An exposed β-strand beside a short helix poses a mixed chemical problem: backbone amides need hydrogen-bond partners, while neighbouring nonpolar side chains need cover from water. This site, on a DUF2314 domain-containing protein from Agrilactobacillus, comprised the strand Thr94–Lys98 and the helical region around Glu19–Thr24. All structures and binding outcomes below were computed, not measured.

Target sequence: MAYTLLNRTTLEKADHPSELQLATIDDKMTMVKLGFKAADGSLERMWVKVEAINGDQYRGKLINIPDRIEGLSEGDELNFTKDNIIAINNPQITYECKCADA

Starting 80-residue minibinder: NNYFRLTMPKKLLKTLLRRARKLKSSEADIQKQAMEFAAQYIEKRGATRKIMTDPATGKRWRVIVEVDGDTITIEAREIN

The binder's first strand initially paired with the target strand, while its first two helices lay against the helical region.

## Design 1: F4W

Against the target, F4W made for a better predicted binder and was carried forward. On the binder's first strand, Phe4 had contacted target Tyr95 and Cys97; the larger indole retained only Tyr95. Binder Leu12 gained target Gln92 and Met35 gained Leu20, while binder Glu27 lost hydrogen bonds to Ser18 and Glu19. The benefit may have come from resettling the interface.

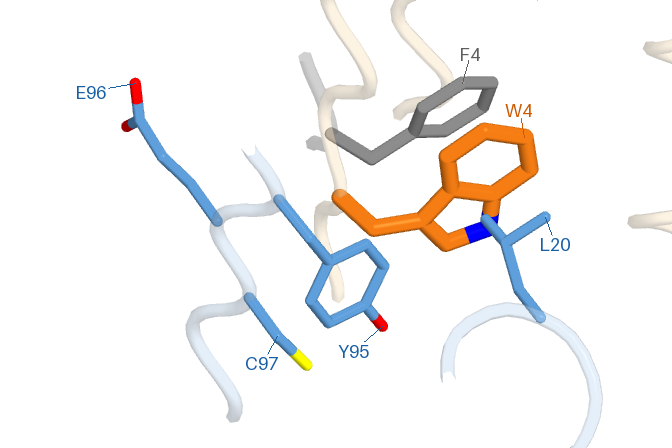
F4W near target Leu20, Tyr95 and Cys97, with the old side chain gray, the new orange and target residues blue. The close-ups each come from a single predicted structure, whose polar contacts are dashed; the description keeps to bonds found in a majority of the models.

## Design 2: I64T

The binder bearing I64T was predicted to engage the target about as tightly as the current lead, which was kept. Neither residue at this third-strand position made steady target contact, which probably explained the indifference to polarity.

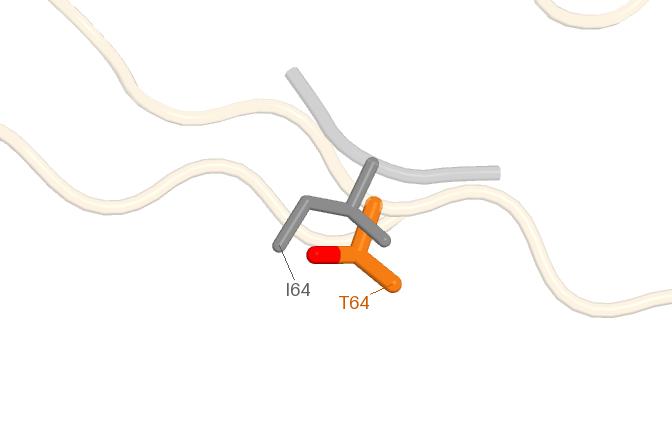
I64T, with no target residue close enough to draw.

## Design 3: P9T, L12N, K24H

Against the current lead, the P9T/L12N/K24H variant lost on predicted affinity and could not be docked reliably. Binder Pro9, ending the first strand, and Leu12, in the first helix, had both rested on target Gln92; loop residue Lys24 had no steady contact. Polar replacements may have weakened the Gln92 packing, although their effects were not separated.

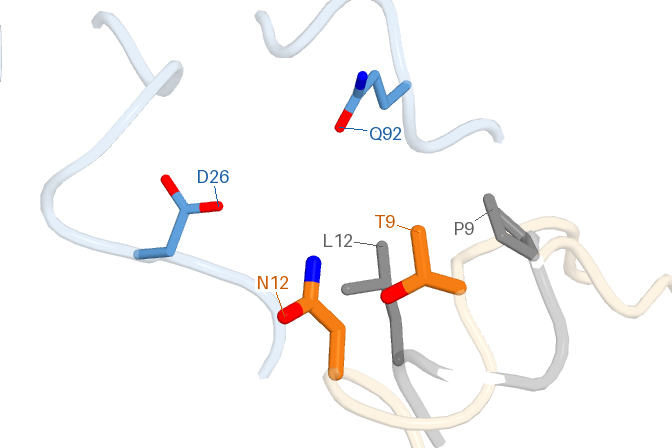
L12N and P9T near target Asp26 and Gln92.

## Design 4: P9G, S25E, A28G

Together, P9G, S25E and A28G were likely a large setback, leaving the binding mode uncertain. Binder Pro9 had contacted target Gln92, while loop residue Ser25 and, marginally, second-helix Ala28 had met Glu19. The glycines could have loosened the backbone, and Glu25 could have repelled target Glu19.

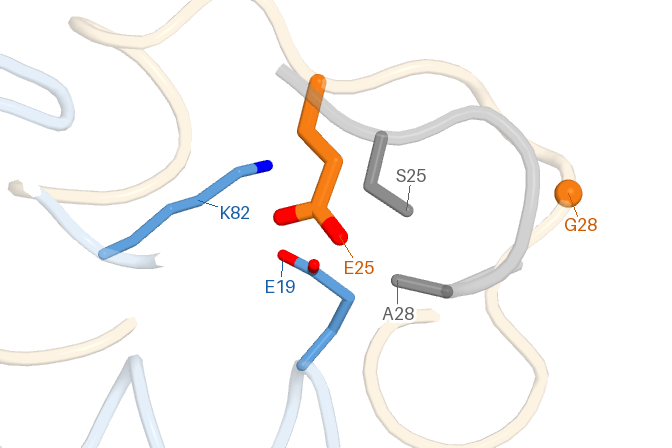
S25E and A28G, overlaid on the earlier pose, near target Glu19 and Lys82.

## Design 5: N2D, Y3R, R5E, T7I

Combining N2D, Y3R, R5E and T7I made for an essentially unchanged predicted binder and was not adopted. Binder position 3 stopped packing on target Lys98 and position 5 lost its salt bridge to Glu96, while Asp2 settled against Cys99. Backbone hydrogen bonds from positions 3, 5 and 7 to target Lys98, Glu96 and Thr94 survived, suggesting that strand pairing mattered more than these side chains.

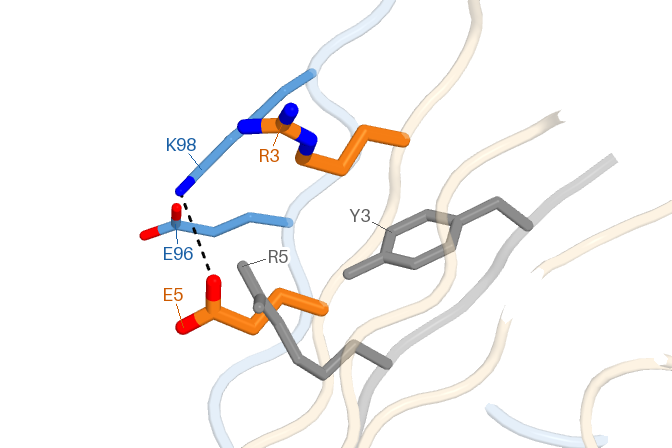
R5E and Y3R near target Glu96 and Lys98.

## Design 6: R5E, M8D, L16M, A28G

The binder bearing R5E, M8D, L16M and A28G was predicted to bind far less tightly than the current lead, with no dependable placement. Binder Met8 had covered target Ile93, and Leu16 had covered Ala23 and Thr24. Since R5E had been tolerated in design 5, burying the charged Asp8 was a plausible, unisolated cause.

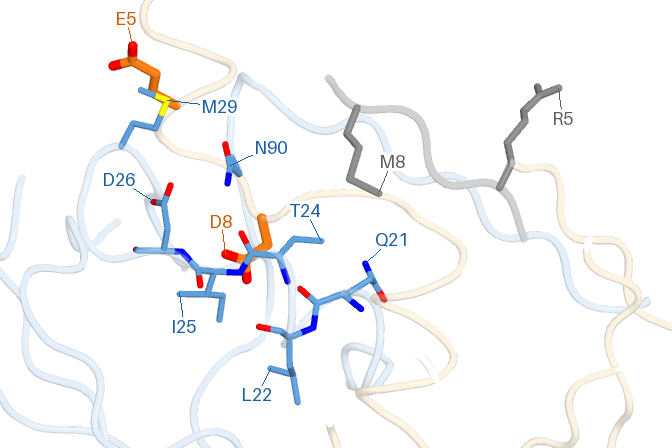
R5E and M8D, overlaid on the earlier pose, with target Thr24, Ile25, Asp26 and Asn90 among the residues drawn.

## Design 7: L6I

Against the current lead, the L6I variant lost on predicted affinity. Binder Leu6 had reached from the first strand to target Leu20, Ile93 and Tyr95. Isoleucine is equally hydrophobic but branches nearer the backbone, and may have fitted less well in this background; the model was too uncertain to show how.

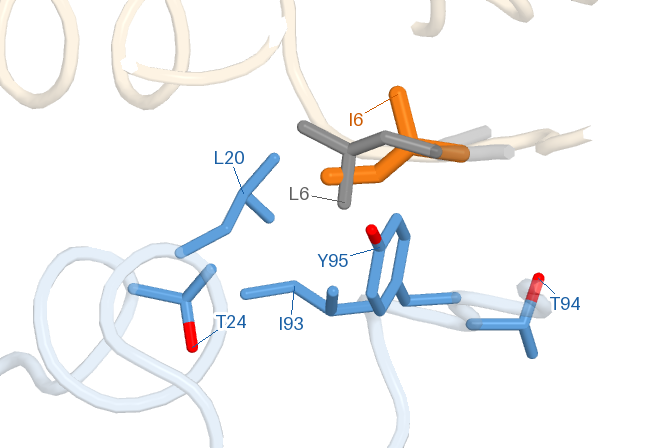
L6I near target Leu20, Ile93 and Tyr95.

## Design 8: P9S

P9S was likely a large setback, and no trustworthy complex emerged. This isolated change suggested that binder Pro9 mattered for its ring's contact with target Gln92, its backbone rigidity, or both, consistent with designs 3 and 4.

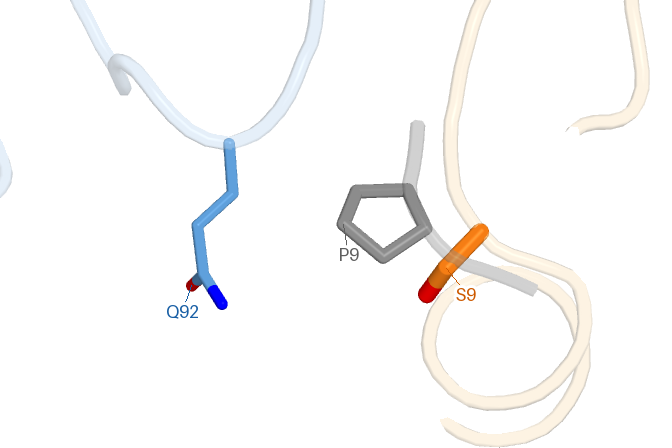
P9S beside target Gln92.

## Design 9: N2Q, Y3H, L16S, Q31H

N2Q, Y3H, L16S and Q31H together left predicted binding about the same, so the current lead stood. Binder Gln2 had no steady contact, His3 preserved backbone pairing with target Lys98, and His31 still met Leu20. Ser16 only grazed target Ala23 and Thr24, but binder Leu6 gained Thr24, perhaps compensating.

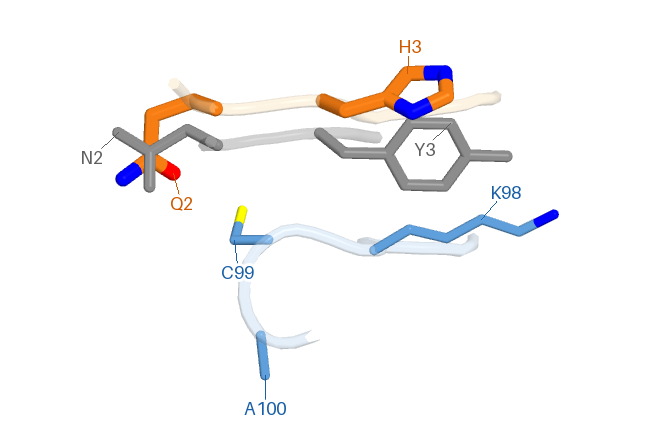
Y3H and N2Q near target Lys98, Cys99 and Ala100.

## Design 10: R19Q

The binder bearing R19Q was predicted to bind less tightly than the current lead. From the first helix, Arg19 had lain against target Ala23 and hydrogen-bonded to the Ile25 backbone. The shorter, neutral glutamine lost that bond and only brushed Ala23, suggesting a need for reach or positive charge.

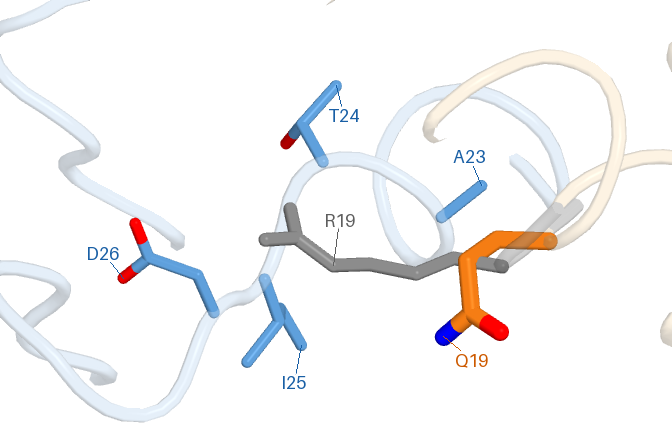
R19Q near target Ala23, Thr24 and Ile25.

## Design 11: L6I, K11R, S25G, P55K

The L6I/K11R/S25G/P55K variant won on predicted affinity and became the current lead. Binder Ile6 held target Ile93 and Tyr95 but not Leu20, and first-helix Arg11 lightly touched Gln92. Gly25 gave up target Glu19, and loop position 55 remained without steady contact. These contacts did not explain the gain; since L6I alone had been unfavourable, the accompanying changes presumably mattered.

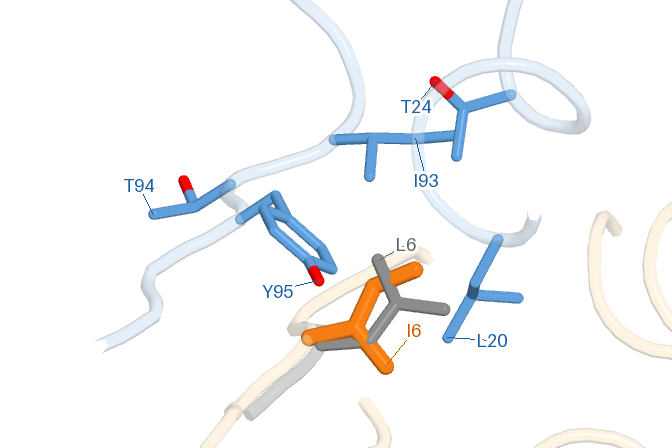
L6I near target Thr24, Ile93, Thr94 and Tyr95.

## Design 12: Q31Y

Q31Y was likely an improvement and was retained. In the binder's second helix, Gln31 had contacted target Leu20; tyrosine kept that contact and added Glu19. Its broad ring probably covered the leucine and the aliphatic part of the glutamate more fully.

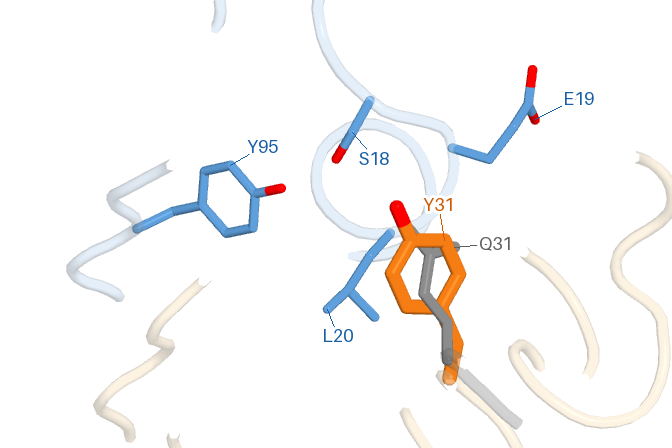
Q31Y near target Glu19, Leu20 and Tyr95.

## Design 13: R5E, L16P, R19A

Against the target, R5E, L16P and R19A made for a far worse predicted binder, whose position was unresolved. Binder Arg5 had contacted target Glu96, Leu16 had covered Leu20 and Ala23, and Arg19 had bonded to the Ala23 and Ile25 backbone. Proline could have disrupted the first helix, and alanine could not supply those bonds; the contributions were not separable.

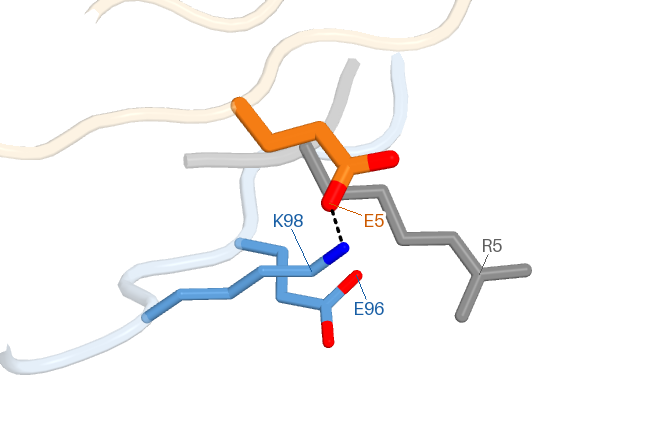
R5E near target Glu96 and Lys98.

## Design 14: T7Y

The binder bearing T7Y was predicted to bind less tightly than the current lead. Tyr7 preserved the backbone hydrogen bond to target Thr94 and added packing against it, so the contacts did not account for the decline.

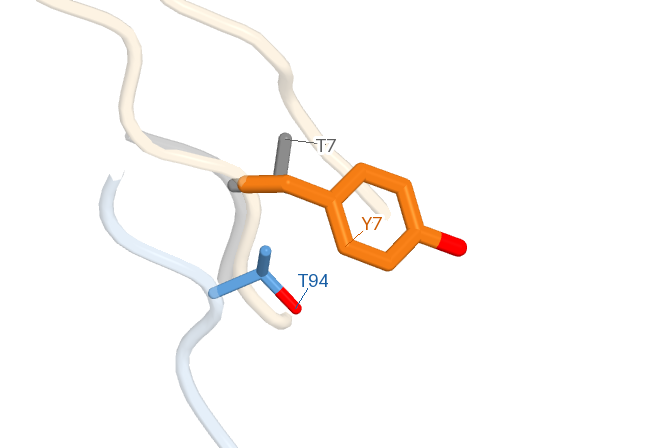
T7Y beside target Thr94.

## Design 15: R19M

Against the current lead, the R19M variant lost heavily on predicted affinity. Methionine still rested on target Ala23 but could not donate hydrogen bonds to the Ala23 and Ile25 backbone. Together with R19Q, this implied that binder position 19 needed a long donor, with packing alone insufficient.

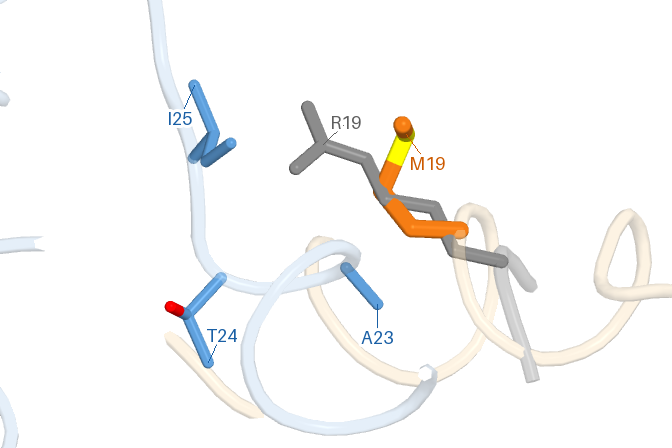
R19M near target Ala23, Thr24 and Ile25.

## Design 16: I6T

I6T was likely a large setback. Binder Thr6 formed a hydrogen bond to the target Thr94 backbone but gave up packing on Ile93 and Tyr95. Binder Leu16 also shifted from target Leu20 and Ala23 to Ile93, and Arg19 lost its bond to Ala23. A small polar residue apparently could not fill this hydrophobic centre.

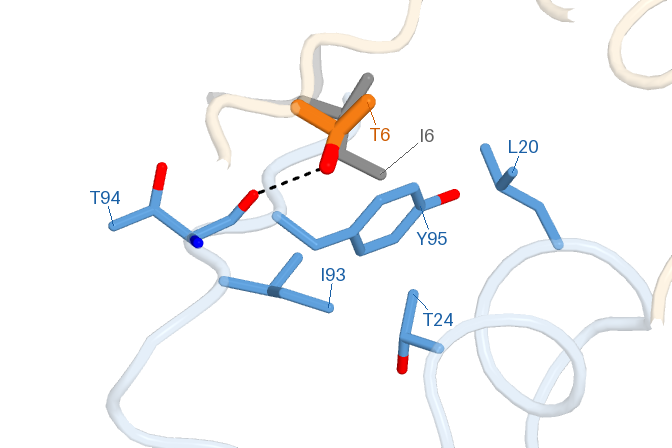
I6T near target Ile93, Thr94 and Tyr95.

## Design 17: L23K

L23K made for a far worse predicted binder. In the binder's interhelical loop, Leu23 had lain against target Glu19. Lysine instead sat near target Lys82, suggesting charge repulsion, and binder Leu12, Leu16 and Arg19 lost packing on Gln92, Leu20 and Ala23, respectively.

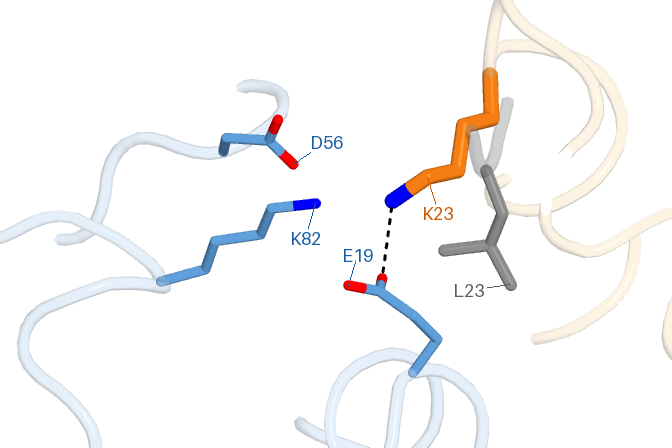
L23K, with the old binder overlaid on the new pose, near target Glu19, Asp56 and Lys82.

## Design 18: R19K, A20V, M35F

The binder bearing R19K, A20V and M35F was predicted to bind more tightly than the current lead and replaced it. Binder Lys19 preserved arginine's hydrogen bonds to the target Ala23 and Ile25 backbone. Second-helix Phe35 gained packing on target Leu20, which first-helix Val20 also grazed, while binder Leu16 moved from Leu20 to Thr24 and Trp4 lost Tyr95. Fuller burial of Leu20 may have helped, but no change was isolated.

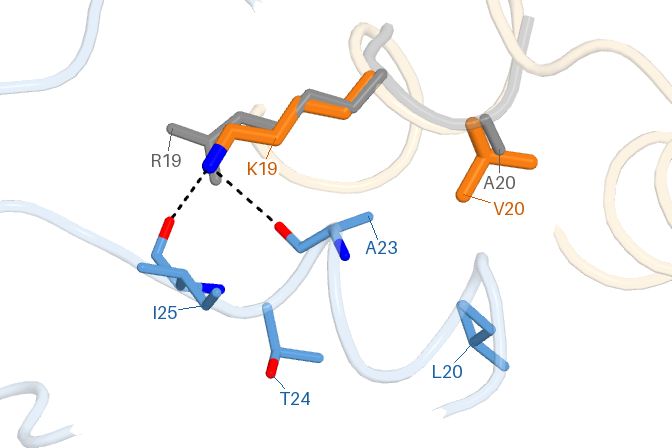
R19K and A20V near target Leu20, Ala23 and Ile25.

## Final design and site requirements

Design 18 was the best overall, with a confidently modelled interface and far better predicted binding than the start. It carried F4W, L6I, K11R, R19K, A20V, S25G, Q31Y, M35F and P55K.

Final sequence: NNYWRITMPKRLLKTLLRKVRKLKGSEADIYKQAFEFAAQYIEKRGATRKIMTDKATGKRWRVIVEVDGDTITIEAREIN

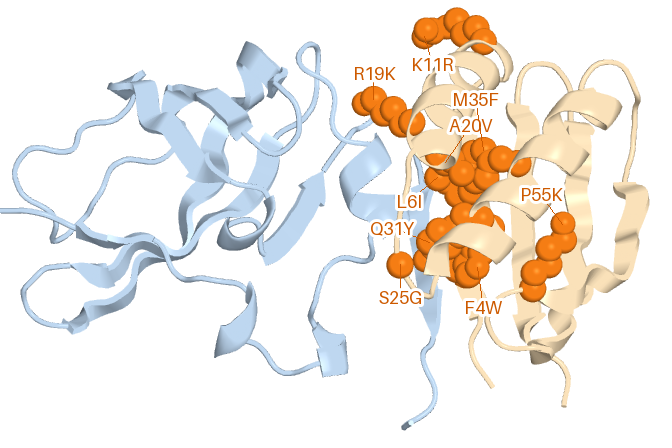
The final complex, with the target pale blue, the binder pale orange and changed side chains as orange spheres.

The predictions favoured a binder strand pairing through positions 3, 5 and 7 with target Lys98, Glu96 and Thr94. These side chains tolerated some variation, although Tyr7 was unfavourable. They also favoured a hydrophobic residue at position 6 against target Ile93 and Tyr95, with leucine or isoleucine depending on context, and aromatics at 4, 31 and 35 around target Leu20. At the margins, they favoured Pro9 against target Gln92, Leu23 against Glu19, and arginine or lysine at 19 to reach the Ala23 and Ile25 backbone.

The predictions argued against a small polar residue at binder position 6, replacing Pro9, neutral residues at 19, and positive charge near target Lys82. Aspartate at 8 and proline at 16 were suspect, but appeared only alongside other changes.